Single changes to a nanobody against a Saccharospirillum HPt domain-containing protein

The starting design is a 119-residue nanobody (VHH), modelled against a helical surface of an HPt domain-containing protein from Saccharospirillum.

Target sequence: MSEQNPEPSDHLDEATLNELEALLEDDFVDLVETFLKDAQVRYDELAQTVKSTVAEDIRRAAHSFKGSSLNVGATRLAALCRELEDHAREGRIVYAKELLENIHHEMTVVDTLFRQRYL

Starting design: EVQLVESGGGLVQPGGSLTLSCAASGFPVSTKIMAWYRQAPGKKRELVAGIFPEGGTIYMDSVKGRFTISRDNAKNSVYLQMNSLRAEDTAVYYCATAAYIDGEWRAVWGQGTLVTVSS

Co-folded model of the target and the binder:
């Protein structure tokens, strides 16, 4: 599937973003920039937990990344993190590498959309 | 109708503590981004803290570690716990959210509650 110009509604909750923009005004751009920088850090941490194969560490890292993604309306990214969190909670880590790859791809999509739209 | 009513302001000595409350009506606080702003005499209104529907929080740098935003869904209320208060925290504090009004997302503000930090 080509992601050169992804459909924003497939990746982002427009209502959440409109609320954030209206409420935060000038601080909204700072929130977006902070999210993008933090997302890379969170991904790197999640990748290390997947490499370690410790299910509880994966669950905690995925849970945290899910939360930060929901805060900015990155709902597809959050759903992928939730899927990884749910598998890890049940001790099933066989899908962790595939989900990590999907999370990374979705981060790239969100990064593109946010930069084009707000930065 | 979206309404926000702040309370809990008062006079406090430096180093003291105060808890502000924001009672919301017309919407569940669990579904919206909620924020505290403040405005000191002669200054622009500034974001102090925010809380997201998913529980994430943001704080301005000068209040990190001293202030805590929280939410009680059963009371439909948001709180700002202010510790280690300083003279520069003196301001009128406002509770705020975004609401969809007349086809646009707009900030909605309470009336404000005055916090005075003075020896």
């Amino acid at each position: 599937m080509s992601e050169q110009n992804p459909e924003p509604s497939d990746h982002l909750d427009e209502a959440t973003l409109n609320e954030l923009e209206a409420l935060l005004e000038d601080d909204f751009v700072d929130l977006v920039e902070t999210f993008l920088k933090d997302a890379q850090v969170r991904y790197d941490e999640l990748a290390q937990t997947v490499k370690s194969t410790v299910a509880e560490d994966i669950r905690r890292a995925a849970h945290s990344f899910k939360g930060s993604s929901l805060n900015v309306g990155a709902t597809r990214l959050a759903a992928l993190c939730r899927e990884l969190e749910d598998h890890a909670r049940e001790g099933r880590i066989v899908y962790a590498k595939e989900l990590l790859e999907n999370i990374h791809h979705e981060m790239t999509v969100v990064d593109t959309l946010f930069r084009q739209r707000y930065l | 109708e979206v309404q926000l009513v702040e309370s809990g302001g008062g006079l406090v000595q430096p180093g003291g503590s105060l808890t502000l409350s924001c009672a919301a009506s017309g919407f569940p606080v669990s579904t919206k981004i909620m924020a505290w702003y403040r405005q000191a005499p002669g200054k622009k209104r500034e974001l102090v803290a925010g809380i997201f529907p998913e529980g994430g929080t943001i704080y301005m740098d000068s209040v990190k570690g001293r202030f805590t935003i929280s939410r009680d869904n059963a009371k439909n209320s948001v709180y700002l716990q202010m510790n280690s208060l300083r003279a520069e925290d003196t301001a009128v504090y406002y509770c705020a959210t975004a609401a969809y009004i007349d086809g646009e997302w707009r900030a909605v503000w309470g009336q404000g509650t005055l916090v005075t930090v003075s020896s």

Numbering runs sequentially along each chain and follows no antibody scheme. In the binder's CDR1, K32 forms a salt bridge with target E19, I33 lies against target E19, L20 and L23, and A35 also meets L23. From the framework, Y37 hydrogen-bonds to the backbone of target L23, and L47 rests on target L24 and D27. In CDR2, F52 contacts target L20, L31 and N71, while E54 reaches target L70. In CDR3, A98 touches target E19, and W105 covers target N18 and E19.

All structures and effects on binding here are computed, not measured, with each outcome reflecting how a predicted interface is rated. Each variant changes the binder and is compared with the reference, the best design up to that point.

1. G56A adds a methyl group in CDR2, where the glycine only grazes target N71. Upon this change, the complex is predicted to form less readily. The alanine makes the same marginal contact, so the contacts do not explain the loss.

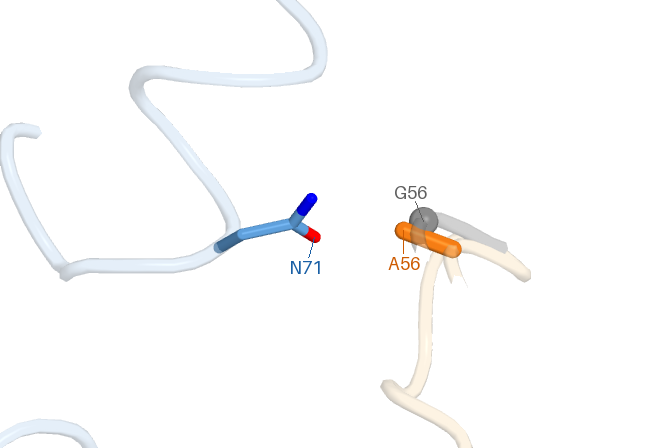
G56A beside target N71, with the old side chain in gray, the new one in orange and the target's residues in blue. Dashes in these pictures mark polar contacts in a single prediction; the discussion ignores those that don't recur across predictions.

2. K32R replaces the CDR1 lysine that pairs with target E19. This binder is expected to bind about as strongly as the reference. The arginine hardly reaches E19, and binder I33 also loses its contact there. Giving up the salt bridge at no evident cost suggests that it contributes little. The starting design remains the reference.

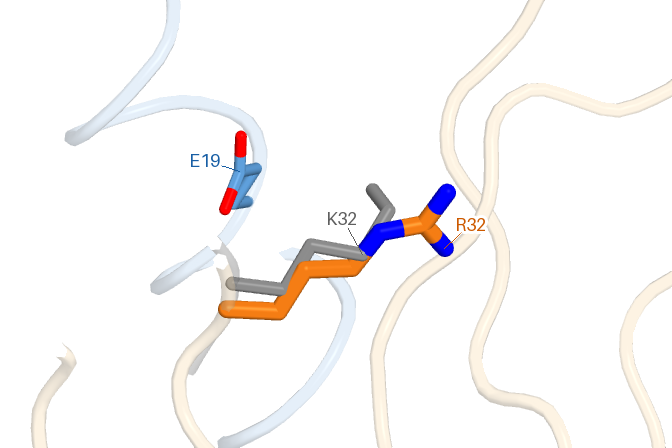
K32R with target E19.

3. A35R puts a long, charged side chain where a CDR1 alanine sits against target L23. Under this change, predicted binding is far worse. The nanobody cannot be placed with confidence, so its new contacts are unknown. Arginine probably finds neither room nor a partner for its charge among the target's leucines.

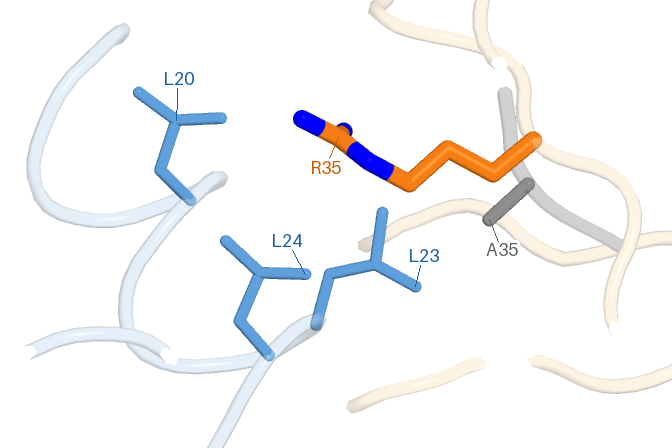
A35R with target L20, L23 and L24.

4. R106Y exchanges a CDR3 arginine that only brushes target A22 for an aromatic residue. The variant is modelled as about as good a binder as the reference. The tyrosine is just as peripheral, and binder A98 loses its contact with target E19. Neither side chain seems to do much for the interface, and the arginine stays.

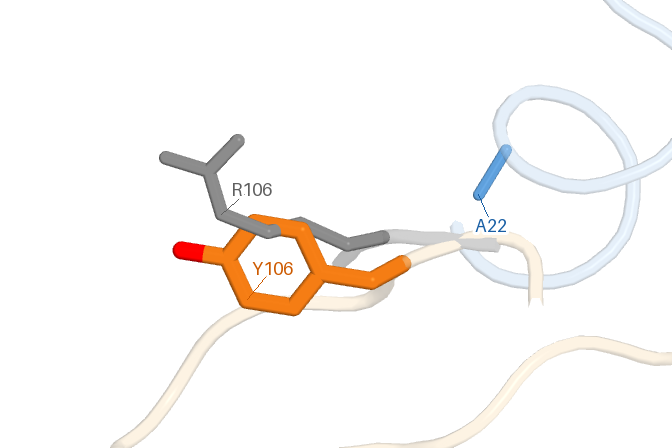
R106Y beside target A22.

5. W105K swaps the CDR3 tryptophan covering target N18 and E19 for lysine. With this change, the complex is expected to form less readily. The lysine lies against target A22 instead. Binder A98 loses its contact with target E19, while binder I33 gains a backbone hydrogen bond to that residue. A flexible chain is probably a poor substitute for a broad ring, even with a charge opposite to the nearby glutamate's.

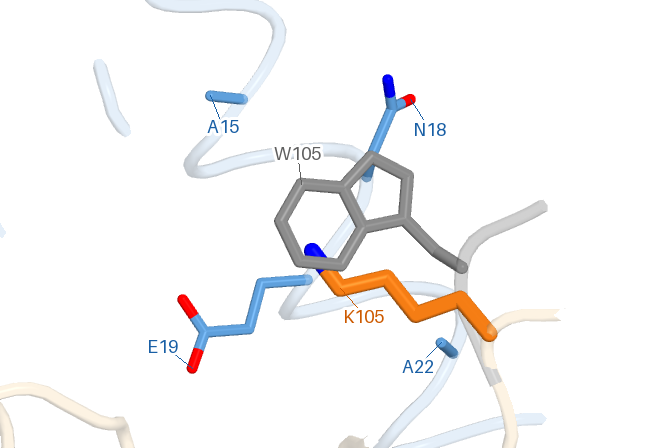
W105K with target A15, N18, E19 and A22.

6. T97Y enlarges a CDR3 residue that makes only glancing contact with target L23. This binder is computed to bind about as strongly as the reference, which stands. The tyrosine engages L23 no further, although binder Y37 takes over from A35 in packing against it, and binder I33 gains the backbone hydrogen bond to target E19. The added bulk appears to be accommodated without benefit.

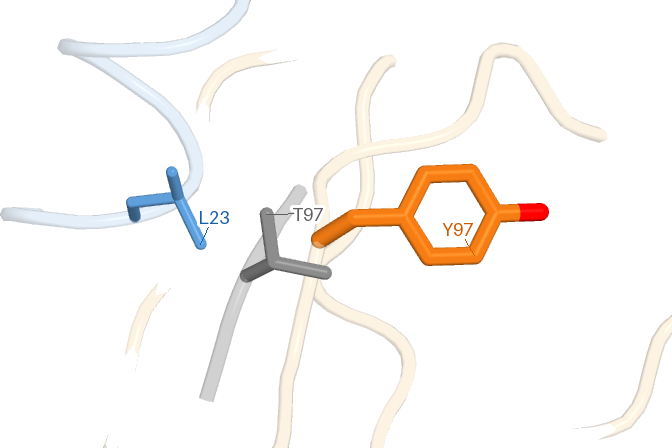
T97Y beside target L23.

7. A98Y places a large ring where a CDR3 alanine touches target E19. Modelled binding under this change is far worse. No reliable pose emerges, and the likely reason is that the ring cannot fit where the loop runs close to the target helix.

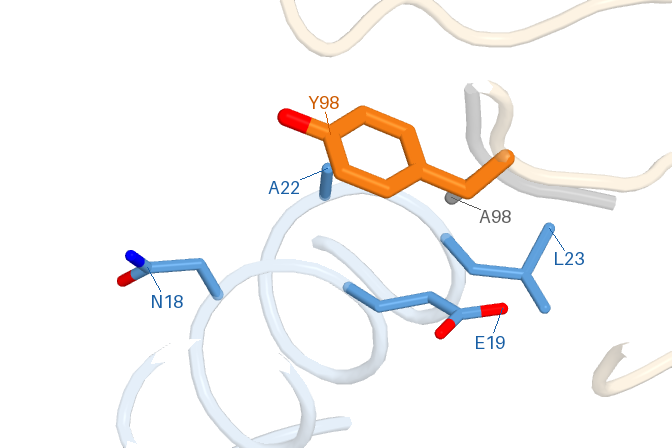
A98Y with target N18, E19, A22 and L23.

8. T97L substitutes leucine for the threonine at the edge of target L23. The variant is predicted to be about as good a binder as the reference. The leucine itself stays marginal, while binder A98 picks up target A22 and L23, and binder I33 again forms the backbone hydrogen bond to target E19. These added contacts bring no clear gain, so the change is not kept.

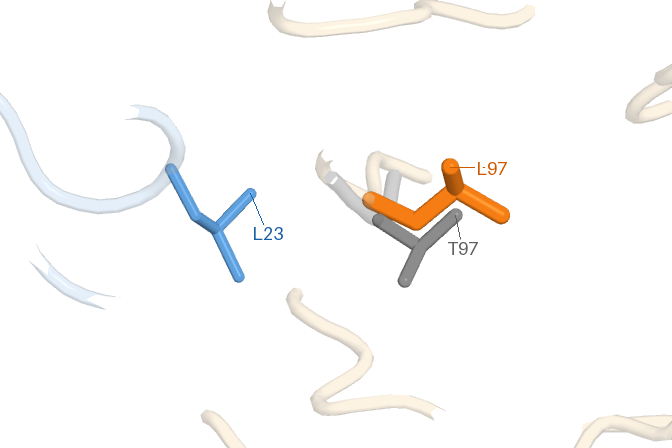
T97L beside target L23.

9. F52G removes the CDR2 ring that contacts target L20, L31 and N71. Upon its removal, the complex is predicted to form far less readily, and no trustworthy placement is found. Glycine probably leaves a gap over the target's leucines and may also loosen the loop.

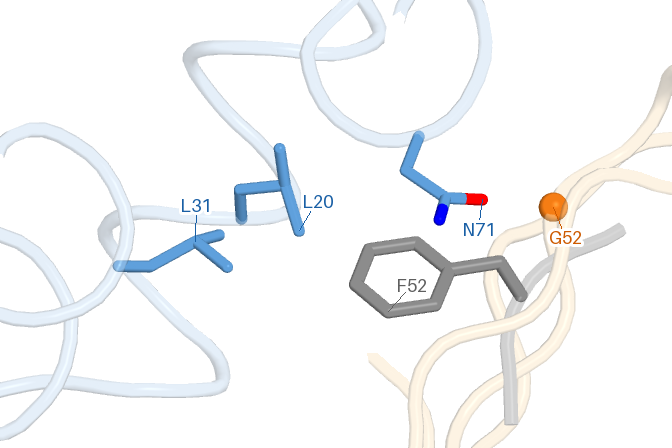
F52G with target L20, L31 and N71.

10. A98R replaces the alanine next to target E19 with a positively charged residue. This binder is expected to bind far more weakly than the reference, and its pose is too uncertain to interpret. Since arginine and tyrosine fare alike despite their different chemistry, size is the likely problem.

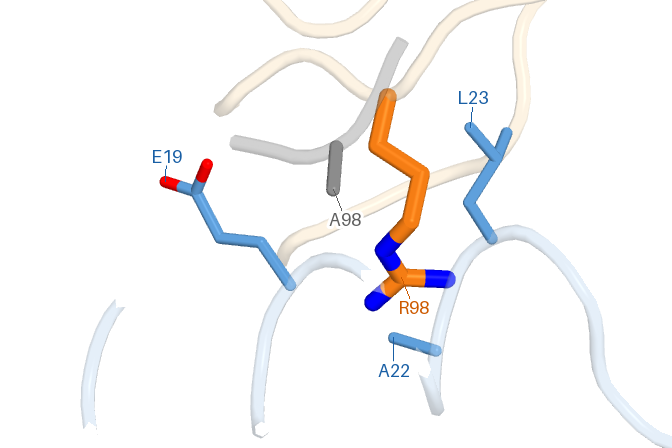
A98R with target E19, A22 and L23.

11. I58F introduces a ring in CDR2, where the isoleucine only skims target L31. Under this change, computed binding is better. The phenylalanine settles against target L24, which binder L47 also contacts, and probably extends the nonpolar cover over the leucine patch. The I58F variant becomes the reference.

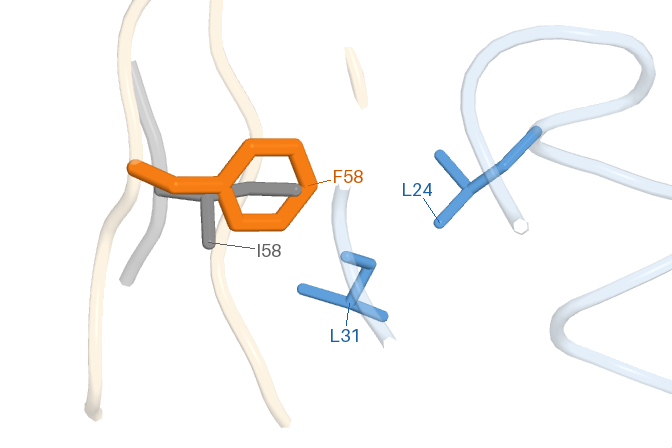
I58F with target L24 and L31.

12. I33T puts a smaller, more polar residue where the CDR1 isoleucine meets target E19, L20 and L23. The variant is predicted to be a better binder than the reference. Threonine keeps the leucine contacts and makes a backbone hydrogen bond to E19. That bond also appears with isoleucine in variants that do not improve, so the gain may owe more to having less hydrophobic bulk beside the glutamate. The reference is now I33T/I58F.

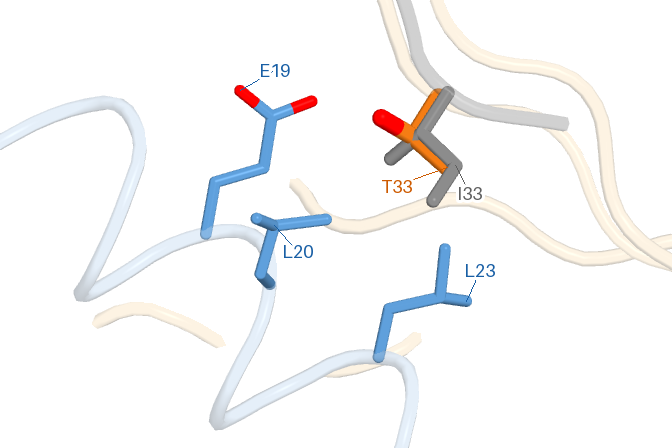
I33T with target E19, L20 and L23.

13. G56S gives a small polar side chain to the CDR2 position that grazes target N71. Upon this change, the modelled complex forms about as readily. Both the serine and binder E54 hydrogen-bond to N71, but E54 leaves target L70 to lie against N71, and binder F52 loses target L20. Gains and losses may cancel, and the serine's hydrogen bond could explain why it is tolerated where alanine is not. The glycine stays.

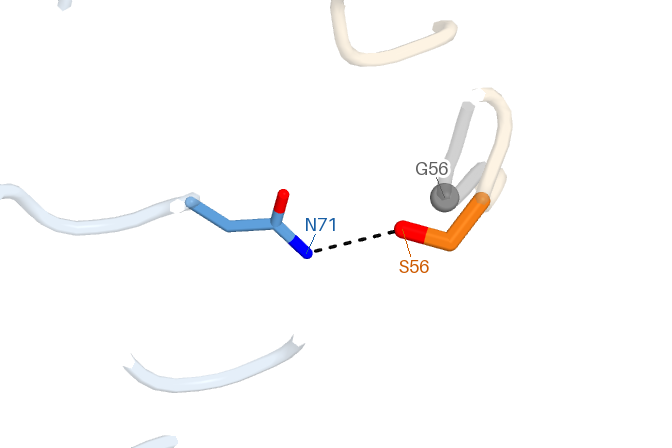
G56S beside target N71.

14. F58Y adds a hydroxyl to the ring resting on target L24. This binder is computed to bind more weakly than the reference, so phenylalanine is retained. The tyrosine still rests on L24, and the contacts leave the drop unexplained. One possibility is that the hydroxyl is partly buried without a partner.

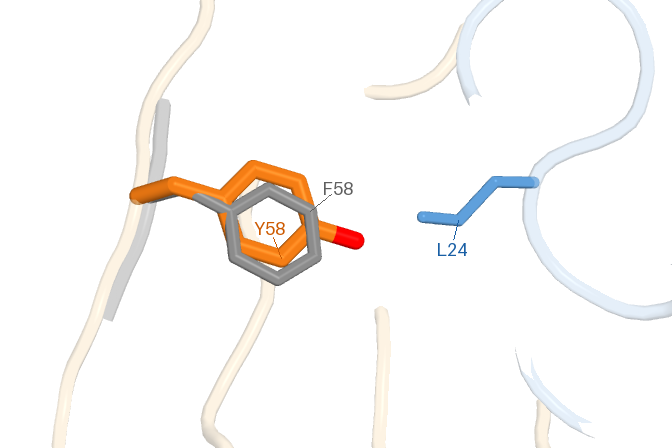
F58Y beside target L24.

15. E54N replaces the CDR2 glutamate lying against target L70 with a shorter, neutral amide. Predicted binding under this change is better. The asparagine hydrogen-bonds to the backbone of target G67 and to target N71. Bonds to N71 bring no net gain in the G56S variant, so the G67 bond or the removal of the charge may matter more. The reference becomes I33T/E54N/I58F.

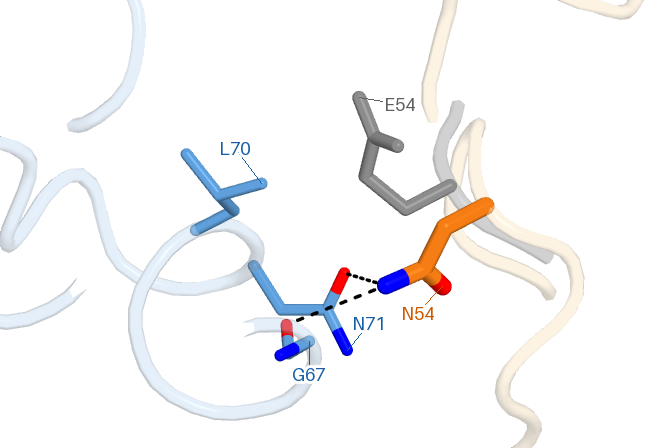
E54N with target G67, L70 and N71.

16. W105F shrinks the aromatic side chain over target N18 and E19. The variant is expected to be about as good a binder as the reference. Phenylalanine keeps the same contacts, and the salt bridge from binder K32 to target E19, absent in the current reference, returns. Together with W105K, this suggests that having a ring matters more than its size. Tryptophan is retained.

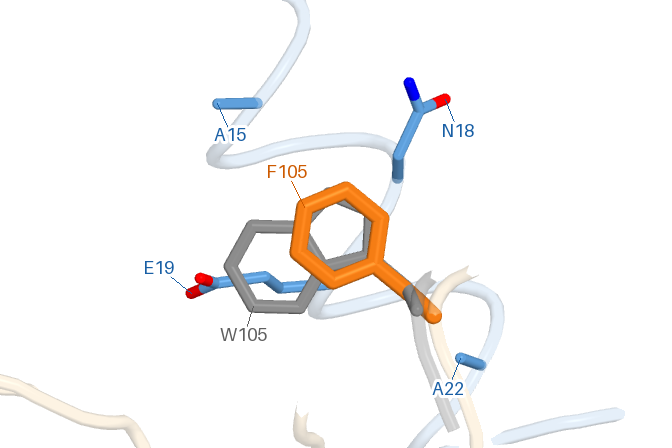
W105F with target A15, N18, E19 and A22.

17. A107I enlarges a CDR3 alanine that scarcely reaches target A22. Under this change, modelled binding is essentially unaffected. The isoleucine contacts target A22, L23 and E25, but this extra packing seems to add little, perhaps because it lies at the rim of the site. The change is not carried forward.

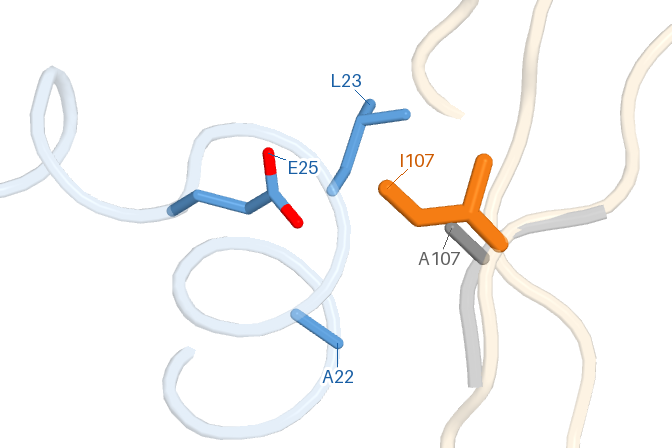
A107I with target A22, L23 and E25.

The best design overall is I33T/E54N/I58F. It is predicted to bind far better than the starting design, and its interface is modelled with confidence.

Final design: EVQLVESGGGLVQPGGSLTLSCAASGFPVSTKTMAWYRQAPGKKRELVAGIFPNGGTFYMDSVKGRFTISRDNAKNSVYLQMNSLRAEDTAVYYCATAAYIDGEWRAVWGQGTLVTVSS

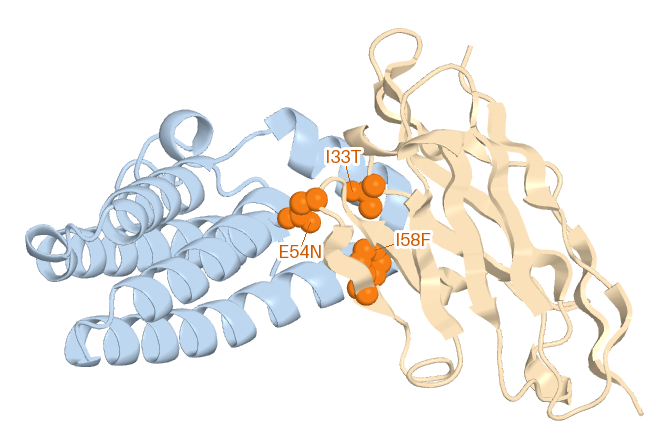
The whole final complex, with the target in pale blue, the binder in pale orange and the side chains changed by I33T/E54N/I58F as orange spheres.

The predictions favor a binder that covers the target's L20, L23, L24 and L31 with closely fitting, mostly nonpolar side chains. On the binder, that means phenylalanine at 52 and 58, a compact threonine at 33 and alanine at 35. Framework Y37 and L47 also contact this patch, though no variant tests them. At the polar edges, the predictions favor asparagine at binder 54, bonding to target G67 and N71, and tryptophan or phenylalanine at binder 105, lying over target N18 and E19. Binder 98, close against the same helix, is best kept small.

The largest predicted losses come from arginine at binder 35, bulky residues at 98 and removal of the ring at 52. Lysine at 105, alanine at 56 and tyrosine in place of phenylalanine at 58 are also disfavored. Binder positions 32, 97, 106 and 107 tolerate the changes tried but show no predicted gain, even where new contacts appear.